# Reading an antibody interface on a four-helix bundle

The target is a four-helix bundle protein from Prevotellaceae. Its site is a helical surface where charged side chains surround a patch of isoleucines and a tyrosine. Every structure and outcome here is computed, and none rests on a binding measurement.

Target sequence: MNDFYYKKLDAYKIAKEFTIYVYSLIRKFPPFEQYALCDQLRRATVSVPSNIAEGMGRMAIKERVHFLEISYASMTEALCQLDISESLGYITLEELQNAEEISDRLGRVMSGLRKSLNDKLNINQG

Starting antibody Fv: VH: EVQLVQSGAEVKKPGSSVKVSCKASGGKFDIYQINWVRQAPGQGLEWMGGITLISDTTNYAQKFQGRVTITADESTSTAYMELSSLRSEDTAVYFCARSEYPPSSRFEIWGQGTMVTVSS VL: QSVLTQPPSASGTPGLRVTISCSGSSSNIGRSYVNWYQHLPGTAPKLLIHSNRRPNSGVPDRFSGSKSGTSASLAISGLQSEDEADYYCAARDRDTPSVVFGGGTKLTVL

Predicted starting complex, target first:
Amino acid sequence: MNDFYYKKLDAYKIAKEFTIYVYSLIRKFPPFEQYALCDQLRRATVSVPSNIAEGMGRMAIKERVHFLEISYASMTEALCQLDISESLGYITLEELQNAEEISDRLGRVMSGLRKSLNDKLNINQG
Amino acid sequence: EVQLVQSGAEVKKPGSSVKVSCKASGGKFDIYQINWVRQAPGQGLEWMGGITLISDTTNYAQKFQGRVTITADESTSTAYMELSSLRSEDTAVYFCARSEYPPSSRFEIWGQGTMVTVSS
Amino acid sequence: QSVLTQPPSASGTPGLRVTISCSGSSSNIGRSYVNWYQHLPGTAPKLLIHSNRRPNSGVPDRFSGSKSGTSASLAISGLQSEDEADYYCAARDRDTPSVVFGGGTKLTVL
């Protein structure tokens, strides 16, 4: 039994960190949001690590890059929803800033991974 | 009951390295941050760095960047701080401290401290 | 030298109130919770106040905190002789993800 290598990726570890943090915030949202904003936020948030893991299970480098880009977009969607949540008073400014700091680290790591994968495509085209 | 137990006092020569351990008992190790704070004689508390265990993400104070390495071993619930190129001004009590996730300055549980003396 | 500025000493009379100030910047106190620590020499620091104003578990309610803009304050009412200690404020710096402490305030109870 081999370890799933996506678990060793920094991108996956930080995405997991992001997911756990956002879920801790969602528990504090008002009940009427649980099937509205919270549902959307949970979906966007879980998509971040899920797409990293799915992409790394693909053999084609272009597919790996594609799923990484979906993950990045999901992170942006979650951040947008958190920004709205802060404006509505569901989370504090400090809580929003914590999420933004995790996502900044995650975004840098995902961008580096994407560049590494694209460099492999360029080498193979030469 | 959660406790942080640090390794014993050390006497080191300038230019050498020291590695202090911080063993946690109780609770789930991987959902916490471990931070390292020192206090030199007659000085205040100084944050050196920390590790977010869930992602293995480290942050270091700029003053110690390049000399400090913080690691953790989840299997033994132990964090480590290694400080290299020791100088006499590194003589201090070194504390580990635990914060709940997310990263913050809220250190709820502290180790007992480890005296490190750097002398010729 | 400390990033957060505290008076190096403070004194108060038993039974009365004393305050200890902590001044920072928009990158730390302005965007992060302030926590306060009590430190007795020879022991580990003890978390006293968290989240700007909340006493930690087991801390008497005569300890309180506040924050306004880039400054914070620790207040101790009903001052007692055992309150003699060093007090430190701390905050996260968001520009250089780090934790910063104040220089400490030695409180004397007269």
């Amino acid at each position: 039994m081999n370890d799933f290598y996506y678990k060793k990726l920094d991108a996956y570890k930080i995405a997991k960190e992001f997911t756990i943090y956002v879920y801790s915030l969602i528990r504090k949202f008002p009940p009427f949001e649980q099937y509205a904003l919270c549902d959307q936020l949970r979906r966007a948030t879980v998509s971040v690590p899920s797409n990293i893991a799915e992409g790394m299970g693909r053999m084609a480098i272009k597919e790996r890059v594609h799923f990484l880009e979906i993950s990045y977009a999901s992170m942006t969607e979650a951040l947008c929803q958190l920004d709205i949540s802060e404006s509505l008073g569901y989370i504090t400014l400090e809580e929003l800033q914590n999420a933004e700091e995790i996502s900044d680290r995650l975004g840098r790591v995902m961008s580096g991974l994407r560049k590494s994968l694209n460099d492999k495509l360029n080498i193979n085209q030469g | 009951e959660v406790q942080l137990v640090q390794s014993g006092a050390e006497v080191k020569k300038p230019g050498s390295s020291v590695k202090v351990s911080c063993k946690a008992s109780g609770g789930k190790f991987d959902i916490y941050q471990i931070n390292w704070v020192r206090q030199a004689p007659g000085q205040g508390l100084e944050w050196m760095g920390g590790i977010t265990l869930i992602s293995d993400t480290t942050n270091y104070a700029q003053k110690f960047q390049g000399r400090v390495t913080i690691t953790a071993d989840e299997s033994t619930s132990t964090a480590y701080m290694e400080l290299s190129s020791l100088r006499s001004e590194d003589t201090a009590v070194y504390f580990c401290a635990r914060s709940e996730y997310p990263p913050s300055s809220r250190f709820e549980i502290w180790g007992q401290g480890t005296m490190v003396t750097v002398s010729s | 030298q400390s990033v957060l500025t505290q008076p190096p000493s403070a004194s108060g009379t038993p039974g009365l109130r004393v305050t200890i100030s902590c001044s920072g910047s928009s990158s730390n106190i302005g965007r992060s919770y302030v926590n306060w620590y009590q430190h007795l020499p020879g022991t580990a620091p003890k978390l006293l106040i968290h989240s700007n104003r909340r006493p930690n578990s087991g801390v008497p309610d005569r300890f309180s905190g506040s924050k306004s803009g880039t400054s914070a304050s620790l207040a101790i009412s009903g001052l007692q002789s055992e309150d003699e200690a060093d007090y430190y404020c701390a905050a996260r710096d968001r520009d250089t993800p780090s934790v910063v402490f104040g220089g400490g305030t030695k409180l004397t109870v007269l």

HC and LC mark the binder's heavy and light chains, each numbered sequentially rather than by an antibody convention. Every round starts from the baseline, the best design so far, and is compared with it.

## The CDR3 loops and their neighbours

What happens if HC Tyr101 goes to His and LC Arg94 to Gly? Predicted binding is far weaker, and the variant has no reliable placement on the target. In CDR-H3, the tyrosine hydrogen-bonds to target Glu17 and lies against Tyr21 and Ile102. In CDR-L3, the arginine forms salt bridges with target Glu94 and Glu101 and hydrogen bonds with Gln97 and Asn98. Glycine cannot replace that network, though either swap could contribute.

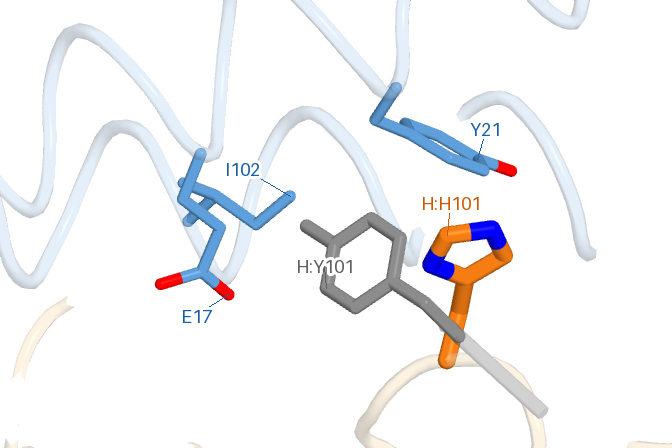
HC Tyr101 to His, overlaid on the baseline pose near target Glu17, Tyr21 and Ile102, with the old side chain gray, the new one orange and target residues blue. Only one of the repeated predictions is pictured each time, with dashes for its possible hydrogen bonds; the description keeps to bonds found in a majority of the models.

What about HC Ser55 to Gly, with LC Ser32 to Thr, Tyr33 to Met and Arg94 to Asp? The modelled interface deteriorates sharply, leaving the new contacts uncertain. Aspartate would bring negative charge toward two target glutamates, while glycine removes the HC hydroxyl beside target Glu17. Both CDR-L1 swaps lie near target Glu94, and their share cannot be separated.

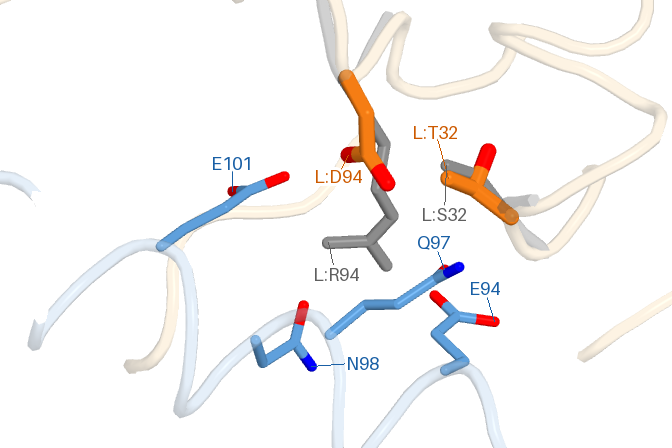
LC Arg94 to Asp and Ser32 to Thr, overlaid on the baseline pose near target Glu94, Gln97, Asn98 and Glu101.

## Around CDR-H2

How does the design take HC Ile54 to Arg and Asp56 to Tyr? Predicted binding weakens greatly, with no dependable pose. The isoleucine rests against target Glu17 and Ile20, and the aspartate pairs with target Lys13. Two bulkier side chains may crowd this loop against the helix.

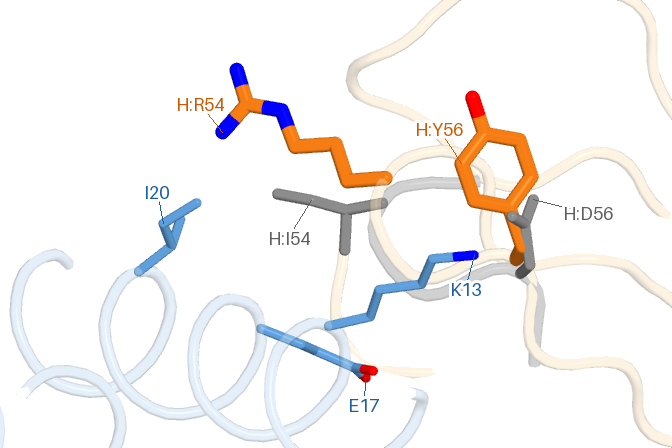
HC Ile54 to Arg and Asp56 to Tyr, overlaid on the baseline pose near target Lys13, Glu17 and Ile20.

And HC Ile54 to Val with Ser55 to His? The modelled interface is much worse, and its geometry is unresolved. The serine nestles among target Lys13, Ile14 and Glu17, hydrogen-bonding to the last. A histidine ring may not fit there, and valine offers one carbon less for packing next door.

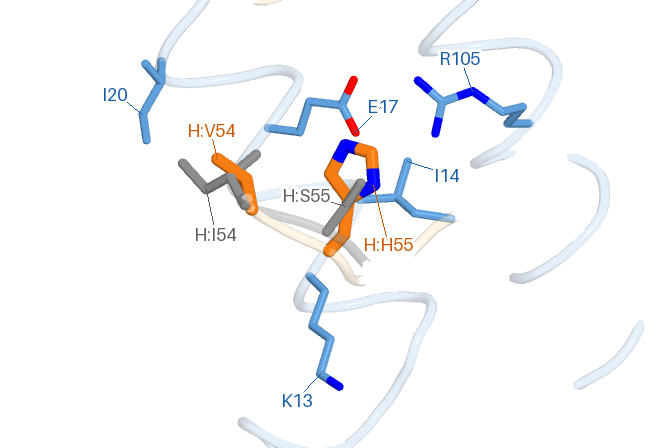
HC Ser55 to His and Ile54 to Val, overlaid on the baseline pose near target Lys13, Ile14, Glu17 and Ile20.

What follows from HC Ser55 to Asp and Thr57 to Ile, plus LC Ser32 to Lys? Predicted binding is much weaker, and no clear complex emerges. Aspartate would face the like charge of target Glu17, and isoleucine lacks the hydroxyl with which threonine can hydrogen-bond to target Arg105. The LC serine only grazes target Glu94, making it a less obvious suspect.

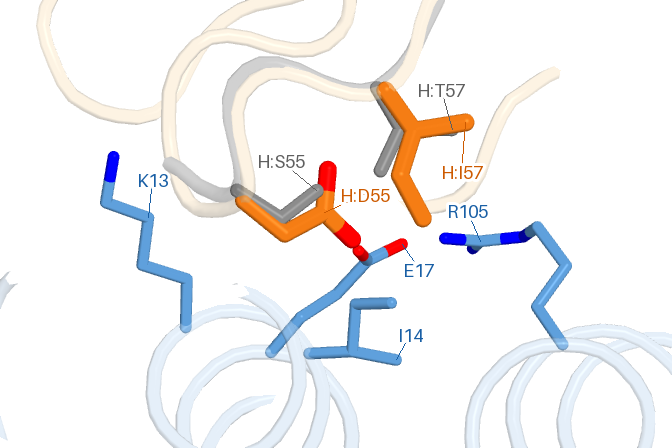
HC Ser55 to Asp and Thr57 to Ile, overlaid on the baseline pose near target Lys13, Ile14, Glu17 and Arg105.

## Across the heavy and light loops

Suppose HC Ile54 goes to Gly, Ser55 to Arg and Tyr101 to Ile, with LC Arg92 to Lys? The modelled interface deteriorates severely, so only the old contacts can guide us. Glycine gives up packing against target Ile20, and arginine needs far more room than serine. Lysine keeps the charge that LC Arg92 offers target Glu101, but changes its reach. No single cause is isolated.

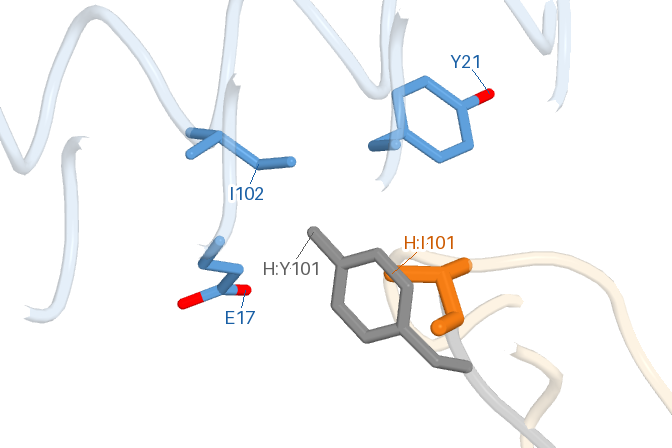
HC Tyr101 to Ile, with target Glu17, Tyr21 and Ile102.

Where do HC Thr52 to Val and Ile54 to Pro lead, alongside LC Arg31 to Tyr and Arg92 to Val? They give far weaker predicted binding and no trustworthy pose. HC Thr52 and LC Arg31 only brush the target. Likelier causes are proline constraining the CDR-H2 backbone and the loss of LC Arg92's salt bridge to target Glu101.

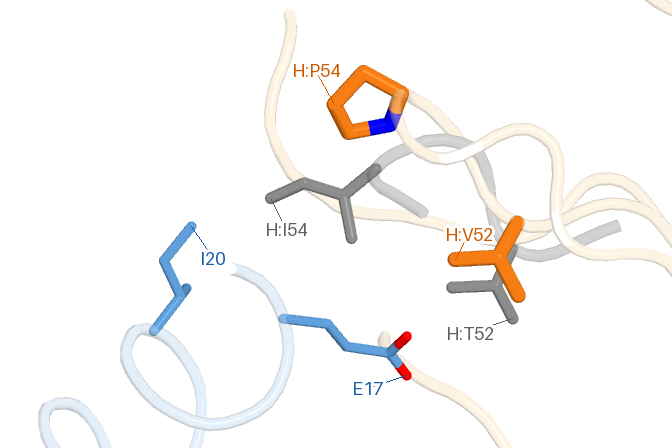
HC Ile54 to Pro and Thr52 to Val, overlaid on the baseline pose near target Glu17 and Ile20.

What would you expect of HC Asp56 to Ile and Pro103 to Phe, with LC Tyr33 to Ile? Predicted binding falls steeply, leaving the pose unsettled and the starting design still the baseline. The swaps remove a charge partner for target Lys13 and a ring lying against target Glu94, while HC Pro103 has no lasting contact to lose. The hydrophobic replacements may suit these charged surroundings poorly.

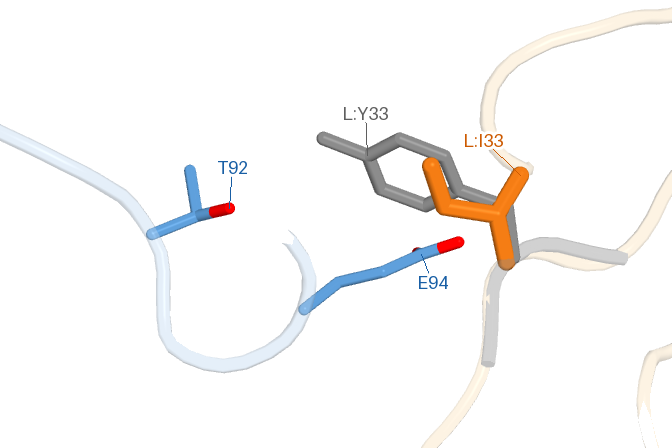
LC Tyr33 to Ile, overlaid on the baseline pose near target Thr92 and Glu94.

How about HC Tyr101 to Leu and Pro102 to Phe, with LC Pro97 to Lys? Predicted binding is stronger, and all three swaps enter the baseline. Leucine loses the hydrogen bond to target Glu17 and the contact with Ile102, but still lies against Glu17 and Tyr21 and now reaches Ile20. Phenylalanine keeps proline's contacts with target Tyr21 and Asn98, while the lysine finds no steady partner.

Elsewhere, HC Ile54 adds packing against target Lys16, and LC Arg94 hydrogen-bonds to the backbone of target Glu94. Better coverage of the hydrophobic patch is a plausible explanation. The tyrosine's hydrogen bond is evidently dispensable in this combination.

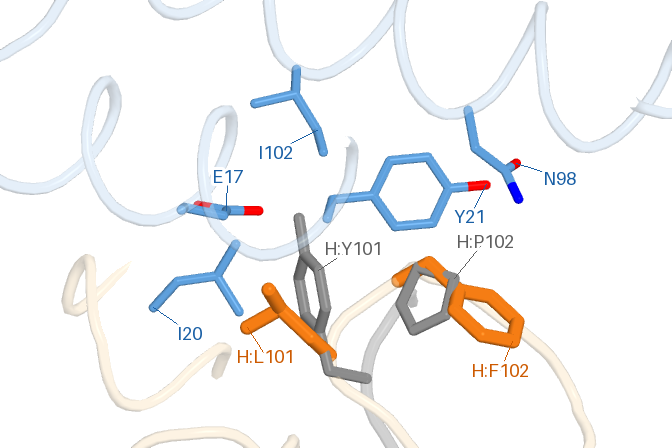
HC Tyr101 to Leu and Pro102 to Phe, with target Glu17, Ile20, Tyr21, Asn98 and Ile102.

What do LC Tyr33 to Asp and Val99 to Asn do? The modelled interface improves, and both are carried forward. Aspartate retains the packing and backbone hydrogen bond with target Glu94, but sits near that residue's like charge and loses a hydrogen bond to target Thr92. The asparagine makes no lasting contact.

HC Pro103 now settles against target Asn98, Glu101 and Ile102. Meanwhile, HC Asp56 loses its salt bridge, HC Leu101 leaves target Tyr21, and LC Arg94 drops its new backbone bond. A shift in the loops may help, but these mixed changes do not clearly explain the gain.

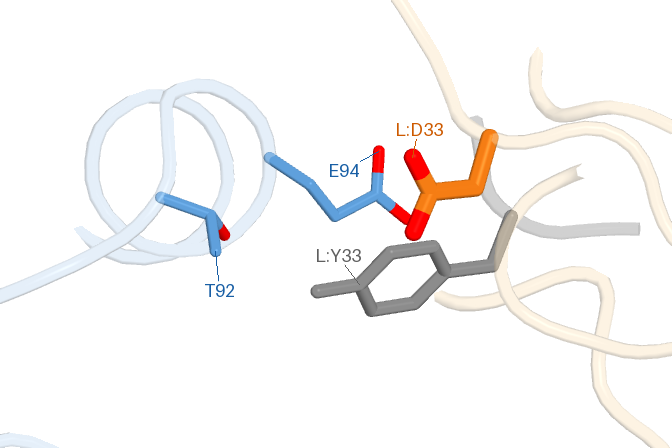
LC Tyr33 to Asp, with target Thr92 and Glu94.

What comes of HC Thr57 to Ser, Pro103 to Asn and Ser104 to Pro, plus LC Pro55 to Arg? Stronger predicted binding makes this the new baseline. Serine keeps the hydrogen bond to target Arg105 without threonine's packing. HC Asn103 gives up the old proline's contacts, but HC Pro104 meets target Asn98, and HC Phe102 trades that residue for target Ser24. HC Asp56 regains target Lys13, while LC Arg55 has no steady contact. CDR-H3 may sit better, though no swap can take sole credit.

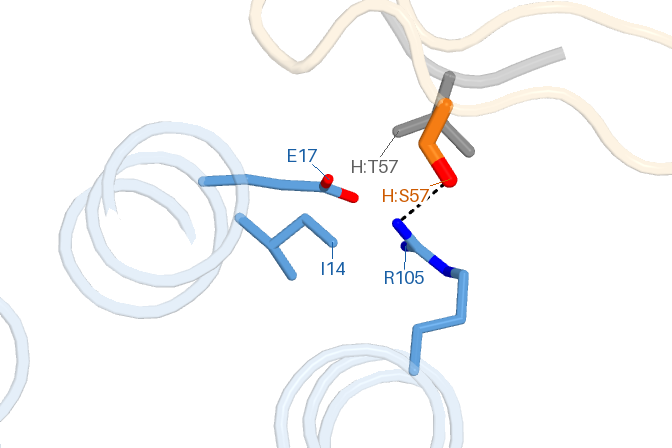
HC Thr57 to Ser, with target Ile14, Glu17 and Arg105.

And if HC Ser55 goes to Asn, with LC Ser32 to Gly and Asp33 to Leu? The modelled interface deteriorates drastically, with no credible pose, so the baseline stands. Asparagine may be too large for serine's niche beside target Glu17. Near target Glu94, glycine could loosen CDR-L1, and leucine brings a nonpolar side chain to a charged edge.

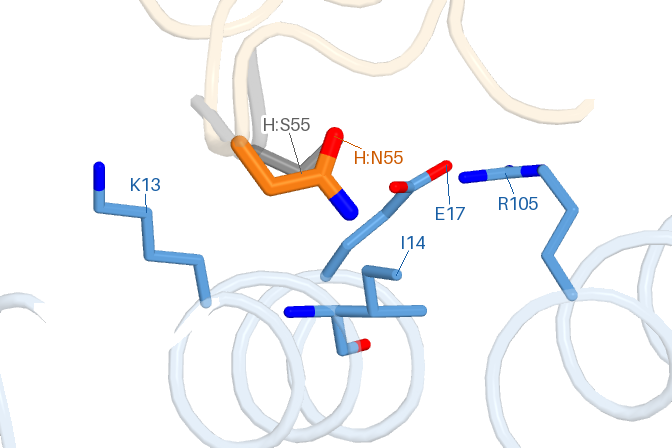
HC Ser55 to Asn, overlaid on the baseline pose near target Lys13, Ile14, Glu17 and Arg105.

## The rim of the interface

What is the effect of HC Gln33 to Ser and Leu53 to Val? Predicted binding is about the same, and neither is kept. Neither position holds a target contact before or after. The salt bridge from HC Asp56 to target Lys13 disappears without evident cost, suggesting that it contributes little.

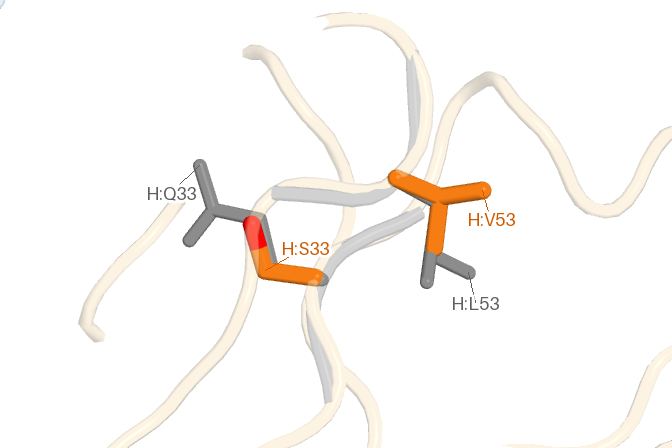
HC Gln33 to Ser and Leu53 to Val, with no target residue near enough to draw.

How do HC Arg106 to Tyr, LC Arg53 to Asn and LC Asn56 to Pro fare? The modelled interface is essentially level with the baseline, which stays in place. These CDR-H3 and CDR-L2 positions lack steady target partners in either form. HC Ser105 gains a hydrogen bond to target Glu94, so an added bond need not mean a net benefit.

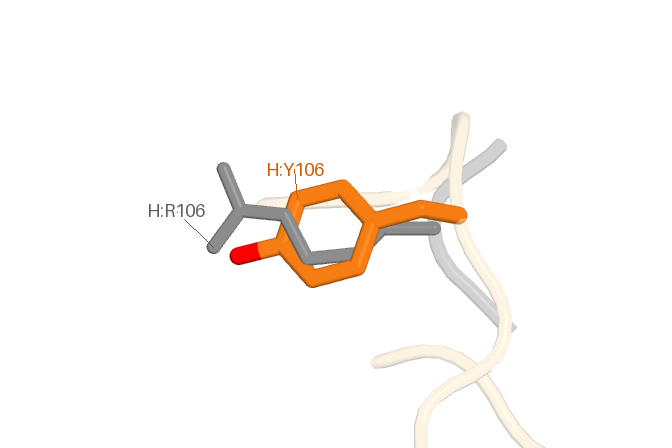
HC Arg106 to Tyr, with no target residue near enough to draw.

What happens with HC Asp30 to Glu and Ile31 to Leu, together with LC Arg53 to Asn? Predicted binding is stronger, and all three join the baseline. None steadily touches the target, although LC Arg94 recovers its bond to the backbone of target Glu94. The two conservative CDR-H1 swaps may act through loop shape, but the contacts leave the cause open.

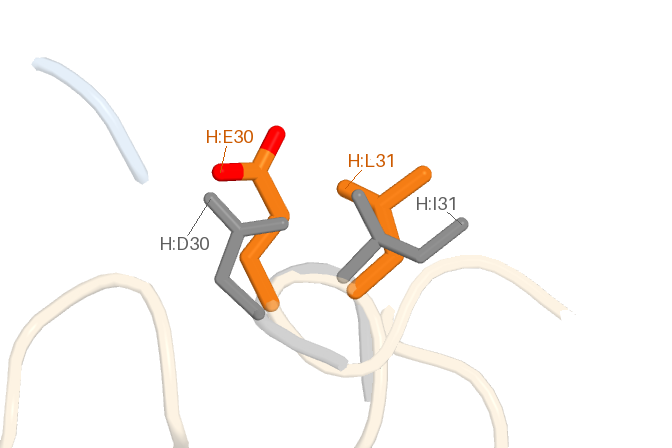
HC Asp30 to Glu and Ile31 to Leu, with no target residue near enough to draw.

## The whole interface

That baseline is the best design overall, with far stronger predicted binding than the start and a confidently modelled interface.

Its sequence: VH: EVQLVQSGAEVKKPGSSVKVSCKASGGKFELYQINWVRQAPGQGLEWMGGITLISDSTNYAQKFQGRVTITADESTSTAYMELSSLRSEDTAVYFCARSELFNPSRFEIWGQGTMVTVSS VL: QSVLTQPPSASGTPGLRVTISCSGSSSNIGRSDVNWYQHLPGTAPKLLIHSNNRRNSGVPDRFSGSKSGTSASLAISGLQSEDEADYYCAARDRDTKSNVFGGGTKLTVL

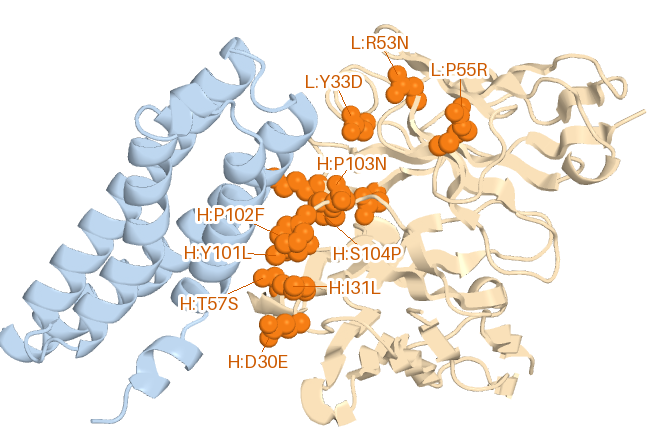
The whole final complex, with the target pale blue, the binder pale orange and side chains that differ from the start as orange spheres.

So what does this target want? Because the swaps come in groups, each preference is an inference. At the hydrophobic patch, the predictions favor nonpolar CDR-H3 side chains: HC Leu101 against target Glu17 and Ile20, and HC Phe102 against target Ile20 and Ser24. Nearby, HC Pro104 covers target Asn98.

In CDR-H2, they favor HC Ile54 for packing along target Lys16 and Glu17, with small hydroxyl side chains around it. HC Thr52 rests against target Glu17, HC Ser55 hydrogen-bonds to it, and HC Ser57 hydrogen-bonds to target Arg105.

In CDR-L3, they favor positive charge. LC Arg92 pairs with target Glu101, and LC Arg94 with both Glu94 and Glu101. In the final model, LC Lys97 also reaches target Asp104, despite the nearby target Arg108. From CDR-L1, LC Arg31 lies against target Leu93 and Gln97, and LC Asp33 is tolerated beside target Glu94.

The changes to avoid are replacing HC Ile54, HC Ser55, LC Arg92 or LC Arg94, placing a bulky hydrophobic residue at HC position 56, and putting Met, Ile or Leu at LC position 33. Every round containing one of these has far weaker predicted binding.